Client: The target is a metal-binding protein from Neisseriales: MNKRLHWAAAALAISLISPLAAAADGLMHKDPYCGCCTAWAEHMQKNGVALQSRNEADMSTVKAKLKVPADLRSCHTAEIGGYVFEGHVPADLVKKVLKDKPKIVGLAVPGMPMGSPGMEGPSKQSYQVLSFDEQGRRSVYATR

The starting binder is a nanobody, numbered sequentially rather than by an antibody scheme: EVQLVESGGGLVQAGGSLRLSCVASGIWALNHTQAWYRQPPGNERDWVATISYIWHQDADSVKGRFTVSRDNAKNTLYLQMNSLEPEDTATYYCWDLHEIIWGQGTLVTVSS

The two are predicted to dock like this:
Amino acid sequence: MNKRLHWAAAALAISLISPLAAAADGLMHKDPYCGCCTAWAEHMQKNGVALQSRNEADMSTVKAKLKVPADLRSCHTAEIGGYVFEGHVPADLVKKVLKDKPKIVGLAVPGMPMGSPGMEGPSKQSYQVLSFDEQGRRSVYATR
Amino acid sequence: EVQLVESGGGLVQAGGSLRLSCVASGIWALNHTQAWYRQPPGNERDWVATISYIWHQDADSVKGRFTVSRDNAKNTLYLQMNSLEPEDTATYYCWDLHEIIWGQGTLVTVSS
Repeated sequence: MNKRLHWAAAALAISLISPLAAAADGLMHKDPYCGCCTAWAEHMQKNGVALQSRNEADMSTVKAKLKVPADLRSCHTAEIGGYVFEGHVPADLVKKVLKDKPKIVGLAVPGMPMGSPGMEGPSKQSYQVLSFDEQGRRSVYATR
Repeated sequence: EVQLVESGGGLVQAGGSLRLSCVASGIWALNHTQAWYRQPPGNERDWVATISYIWHQDADSVKGRFTVSRDNAKNTLYLQMNSLEPEDTATYYCWDLHEIIWGQGTLVTVSS
């Protein structure tokens, strides 16, 4: 009585499939406790754009340095591929800018429209995505 | 269990003021995006205001009259309503975007 358990030492070679420590595709500047900013970054990651987040003590200084017009501002500001993306810009439009390489500073979605990426609430607001240049001139890039 | 509980509704004369509260329990909502909605009698629920940390946006119909704010130490969302009009009569609800939940609502009646 009492058979000894078999010693089954399978040396499992645990392949640490570290996610490649690939450089992030971009950098998102945000206030420390901005939940919709984090939700937008998740939307971007699900669409193949990985962002490193940086908490900023003073977002207004960051936005001014990146030439975001005061009336187009939102809670976060991202730098991706040499372009600036202000607020809740849909990932497909971010990718379109990176592909087409237009002569603009970036795109903005002013404010926090309900129903925009990272703002998926119980209602949907129509909103414009605006391009802006170094002189702060804007054009409608898309409507969503 | 995560809950949102609104309070502070009541009967108020036109031109008056009221402050609504929404207390969150079961979560720490400091980094949450939260909103106020209202449902006028016989109508659908309309967006009123949104706050995320220090960022906020208000519906045009209430801009300049209503102010959304949060007291993080009390885990409480507020709606300060000034210059109330009879058209502001509604049940007011708070919403947490991250928990995907509503509160039970608080009734505001504005008499002429």

Where do they meet?

Consultant: Mostly on target loops: D31, Y33 and C34, leading into helical G35 and C36; R73 to C75; and a methionine-rich stretch between G111 and Q125. Every structure and binding effect here is computed, not measured.

Client: Does the T50M, Q57V, W95A, L97V mutant show enhanced predicted affinity over the starting binder?

Consultant: No, greatly diminished. No reliable pose emerges. Valine cannot reproduce a side-chain hydrogen bond from Q57 to target M112's backbone, and alanine lacks W95's ring against target P122. Either loss could matter.

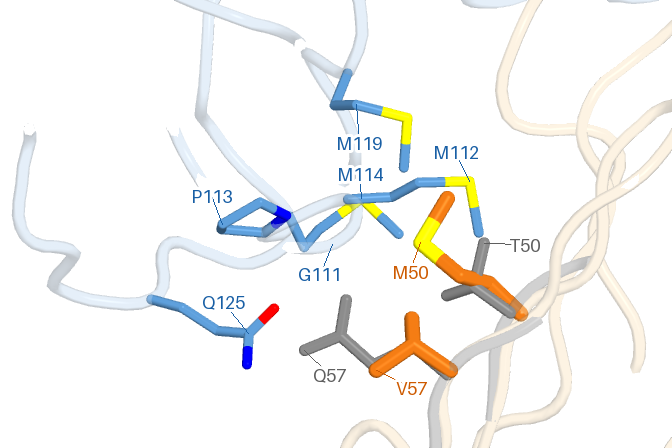
T50M and Q57V overlaid on the earlier pose near target M112, with old side chains gray, new ones orange and target residues blue. The close-ups each come from a single predicted structure, whose polar contacts are dashed; the description keeps to bonds found in a majority of the models.

Client: In the model, do L30S, T50I, I54Y and L97F tighten or loosen the complex?

Consultant: They loosen it. Binder positions 30 and 54 lose target Y33 and D31 respectively, and W55 loses its hydrogen bond to D31. Those losses may outweigh the broader contact I50 and F97 make around target M114 and M119.

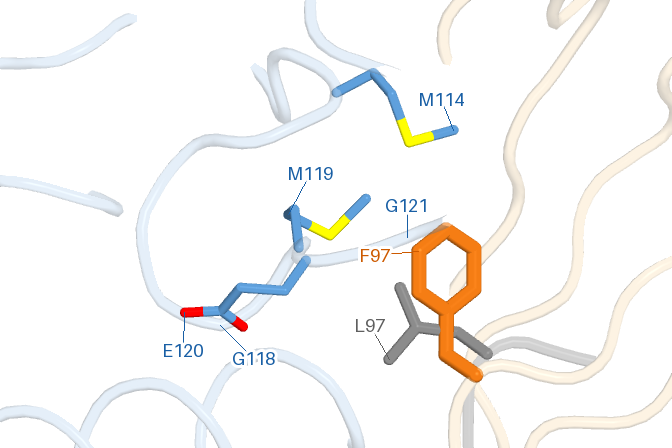
L97F beside target M114, M119, E120 and G121.

Client: Are T33N and S52V predicted to make a better or worse binder?

Consultant: A much worse one. Binder N33 keeps the hydrogen bond to target C36's backbone but leaves M119. V52 rests against target C34, C36 and M112, though it has no hydroxyl to offer the nearby backbone.

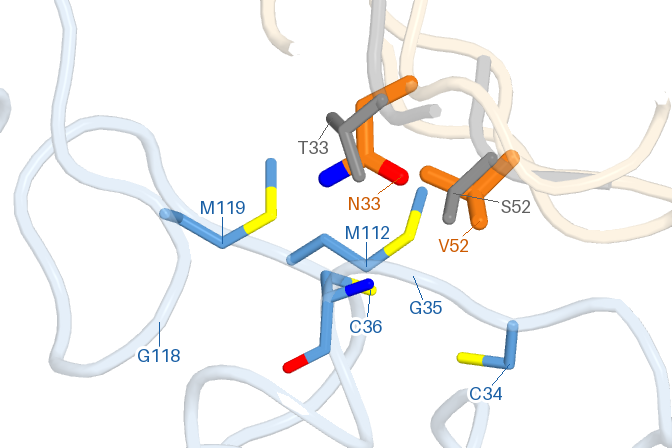
S52V and T33N near target C34, C36 and M119.

Client: Do L30R, N31F, Q57N and D58Y enhance predicted affinity?

Consultant: No, it falls sharply. The shorter N57 loses the hydrogen bond to target M112, R30 leaves target Y33, and the binder's backbone bond from position 31 to G35 disappears, as does T33's bond to C36. Y58 finds no lasting partner.

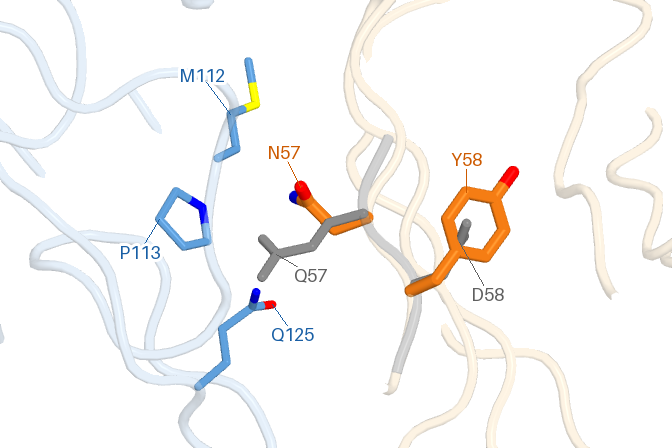
Q57N and D58Y near target M112, P113 and Q125, with the old binder overlaid on the new pose.

Client: Do N31Q, Y53S, H56R and H98F tighten or loosen the modelled complex?

Consultant: They loosen it greatly. Binder N31, Y53 and H98 originally meet the target's D31-to-G35 segment, but the mutant has no dependable pose to show which change is responsible.

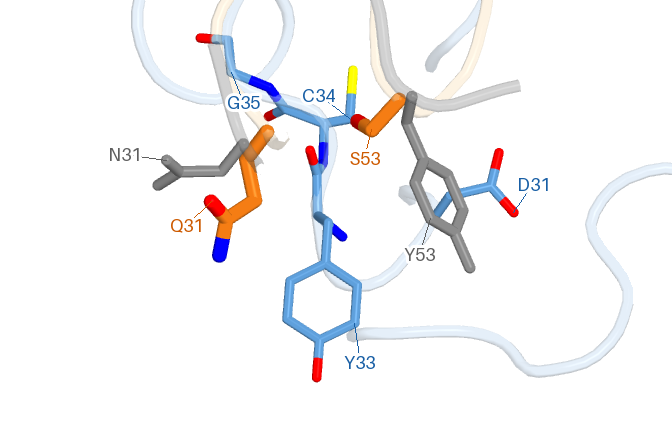
N31Q and Y53S overlaid on the earlier pose beside target D31, Y33 and G35.

Client: Better or worse in prediction with Y53M and W55H?

Consultant: Far worse. H55 still touches target S74, C75 and M112, but neither new residue holds target D31 as its predecessor does. Binder T33 also loses its bond to C36, so weaker polar anchoring is a plausible cause.

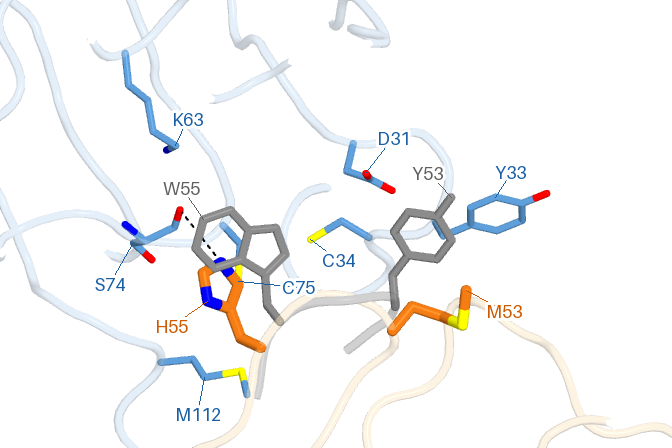
W55H and Y53M near target D31, Y33, S74 and C75.

Client: Does Y53S, I54G, W55M, L97F show enhanced predicted affinity?

Consultant: Yes, enhanced, and it becomes the current lead. Binder S53 supplies a hydrogen bond to target D31 as W55's disappears, while G54 gives up contact there. Flexible M55 lies against target S74, C75, G111 and M112. F97 extends leucine's contact with M119 to M114, E120 and G121, as suits a broad ring. Y53S and L97F also occur in poorer mutants, so neither guarantees a gain.

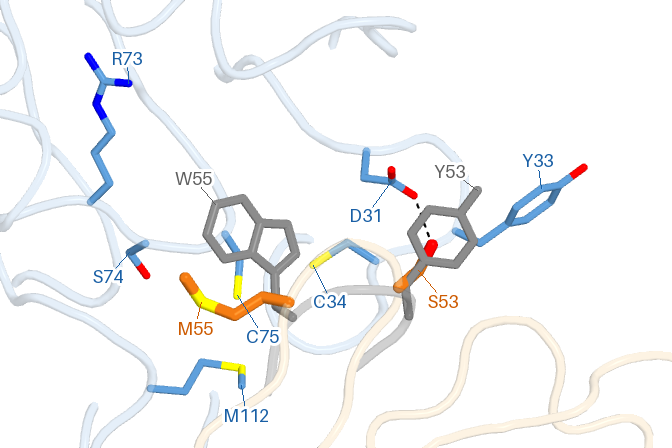
W55M and Y53S near target D31, S74, C75 and M112.

Client: From that lead, do S52P and G54N tighten or loosen the modelled complex?

Consultant: They loosen it severely, leaving no trustworthy pose. Neither original residue makes firm target contact, so I suspect loop shape: proline restricts the backbone, and replacing glycine removes flexibility.

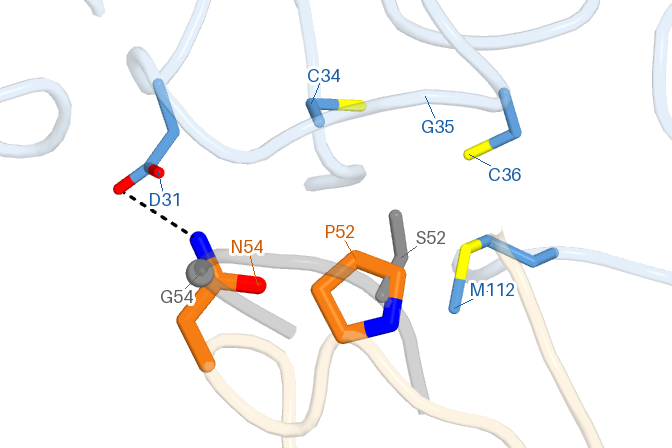
S52P and G54N near target D31 and C34 to C36.

Client: Do S53R and G54R give a better or worse predicted binder?

Consultant: Much worse, although binder R53 replaces serine's hydrogen bond with a salt bridge to target D31. R54 finds no stable contact. The contacts don't explain the drop.

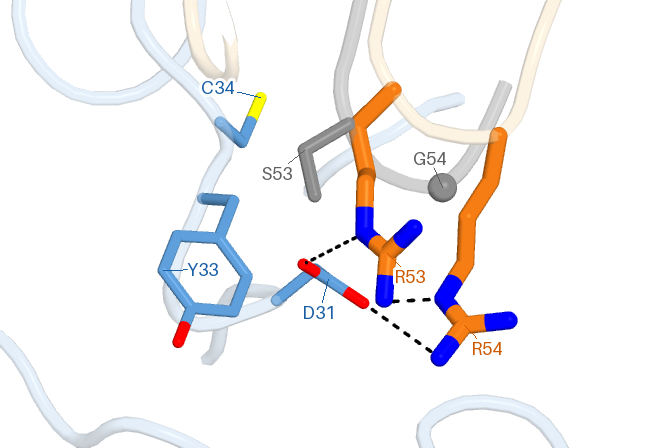
S53R and G54R near target D31 and Y33.

Client: Do L30D and S53G enhance predicted affinity over the current lead?

Consultant: Yes, and this mutant takes over as the current lead. Binder D30 touches target Y33, as leucine does. G53 trades the bond to target D31 for a backbone-to-backbone bond with Y33, and binder S52 now hydrogen-bonds to the backbone of G35 and C36. Glycine may let the loop settle closer, though the changes aren't tested separately.

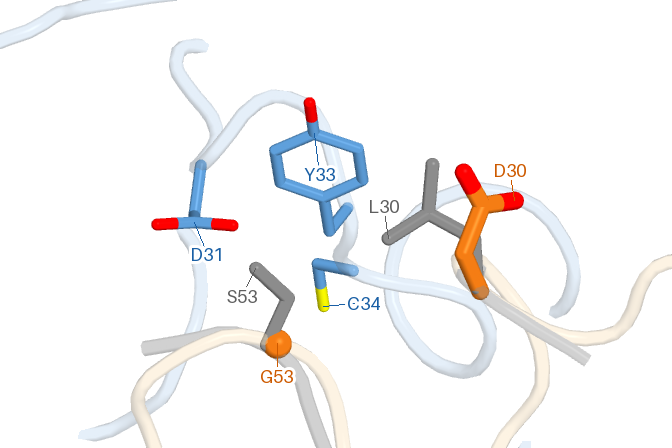
S53G and L30D beside target D31, Y33 and C34.

Client: In the model, do T33P, T50R, S52G and H56R tighten or loosen the complex?

Consultant: They loosen it drastically, with no convincing pose. Binder positions 33 and 52 lose hydroxyls suited to bonding the target backbone around C36, and R50 would bring charge near the target's methionines.

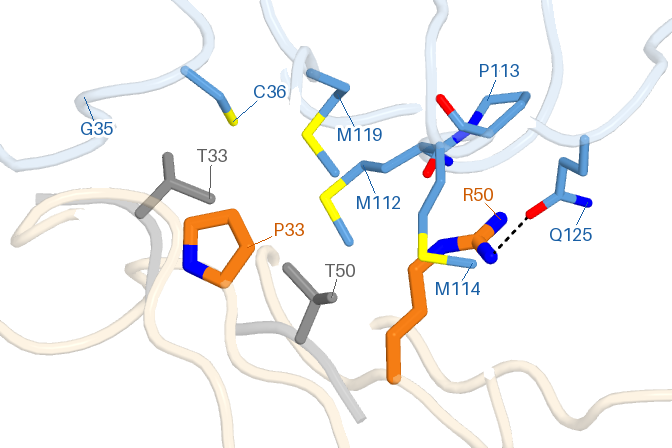
T50R and T33P near target C36, M112 and M119.

Client: What about T50E and G54S: predicted better or worse?

Consultant: Far worse. Binder S54 gains hydrogen bonding to target D31, but G53 loses its bond to Y33, and binder Y37 loses packing against S123. E50 puts a carboxylate against target M112, probably a poor match for that nonpolar surface.

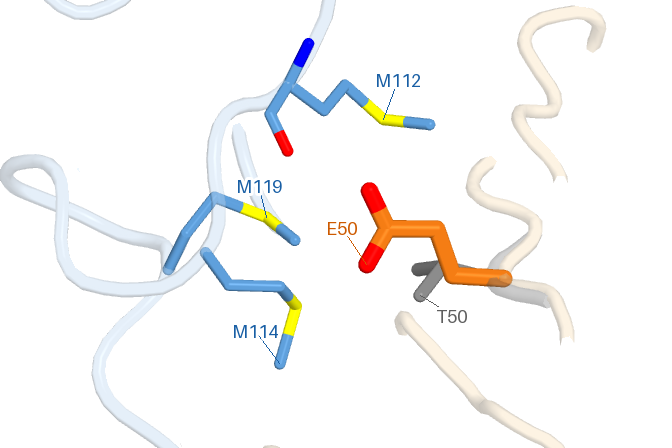
T50E beside target M112, M114 and M119.

Client: Do D30R, N31I, S52D and Q57H enhance computed affinity?

Consultant: No, it is greatly diminished. Binder D52 preserves serine's bonds to target G35 and C36, but I31, G53 and H57 lack the lead's bonds to G35, Y33 and M112 respectively. R30 again misses Y33. Preserving one anchor apparently isn't enough.

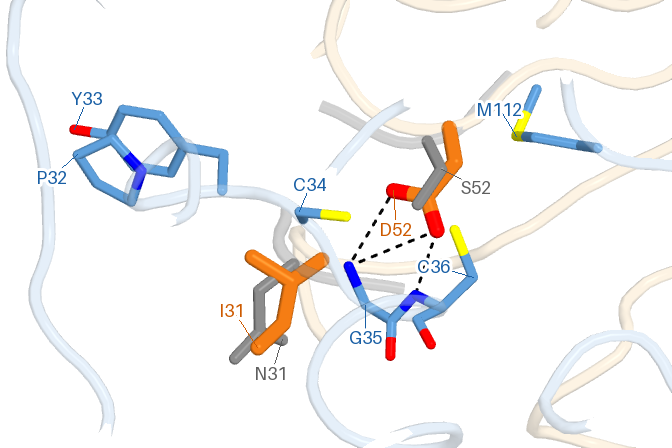
S52D and N31I near target Y33 to C36.

Client: Do T33R, S52P, G54P and H98F tighten or loosen the predicted complex?

Consultant: They loosen it greatly, and no pose is credible. Binder T33 and S52, both bonded to target C36 in the lead, are replaced, while the prolines may distort CDR2.

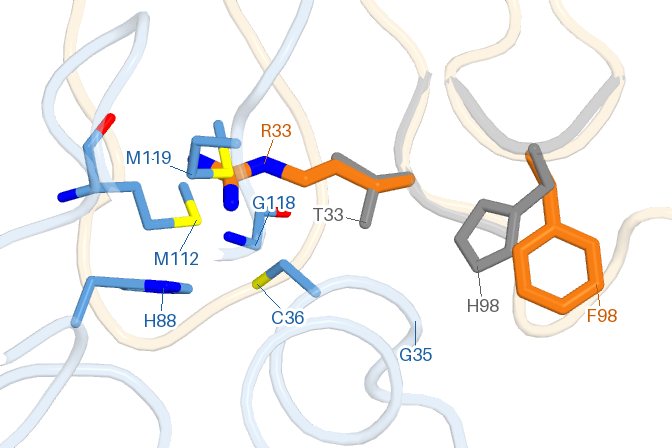
T33R and H98F overlaid on the earlier pose near target G35, C36 and M119.

Client: And N31W with S52R: a better or worse binder in prediction?

Consultant: Much worse, without a reliable pose. Both originals are small and hydrogen-bond to target G35's backbone, so these bulky replacements plausibly crowd it.

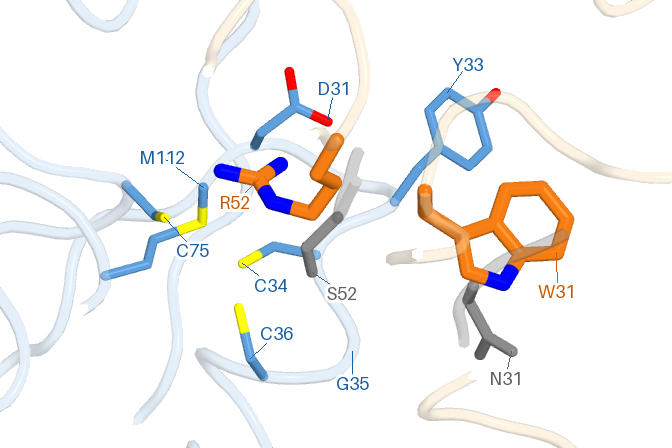
S52R and N31W near target Y33, G35 and C36.

Client: Which design comes out best overall?

Consultant: The current lead, carrying L30D, Y53G, I54G, W55M and L97F. It is predicted to bind better than the start, with a confidently modelled interface: EVQLVESGGGLVQAGGSLRLSCVASGIWADNHTQAWYRQPPGNERDWVATISGGMHQDADSVKGRFTVSRDNAKNTLYLQMNSLEPEDTATYYCWDFHEIIWGQGTLVTVSS

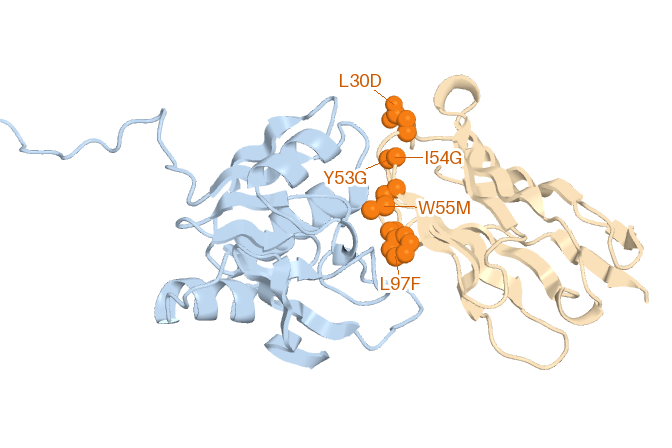
The final complex, with the target pale blue, the binder pale orange and side chains differing from the start as orange spheres.

Client: So what does this target want?

Consultant: The predictions favor hydrogen bonds to its backbone: from binder N31, T33, S52 and G53 to the Y33-to-C36 segment, and from Q57 to M112. That suggests small polar residues at 31, 33 and 52, glycines at 53 and 54, and glutamine's reach at 57.

They also favor nonpolar packing: binder M55 against target C75 and M112, F97 and W47 against M114, and Y37, W95 and W102 around P122.

They discourage bulk or proline at 31, 33 and 52, charge at 50, and chasing target D31 at the expense of backbone bonds. Since every mutant combines changes, these preferences remain inferences.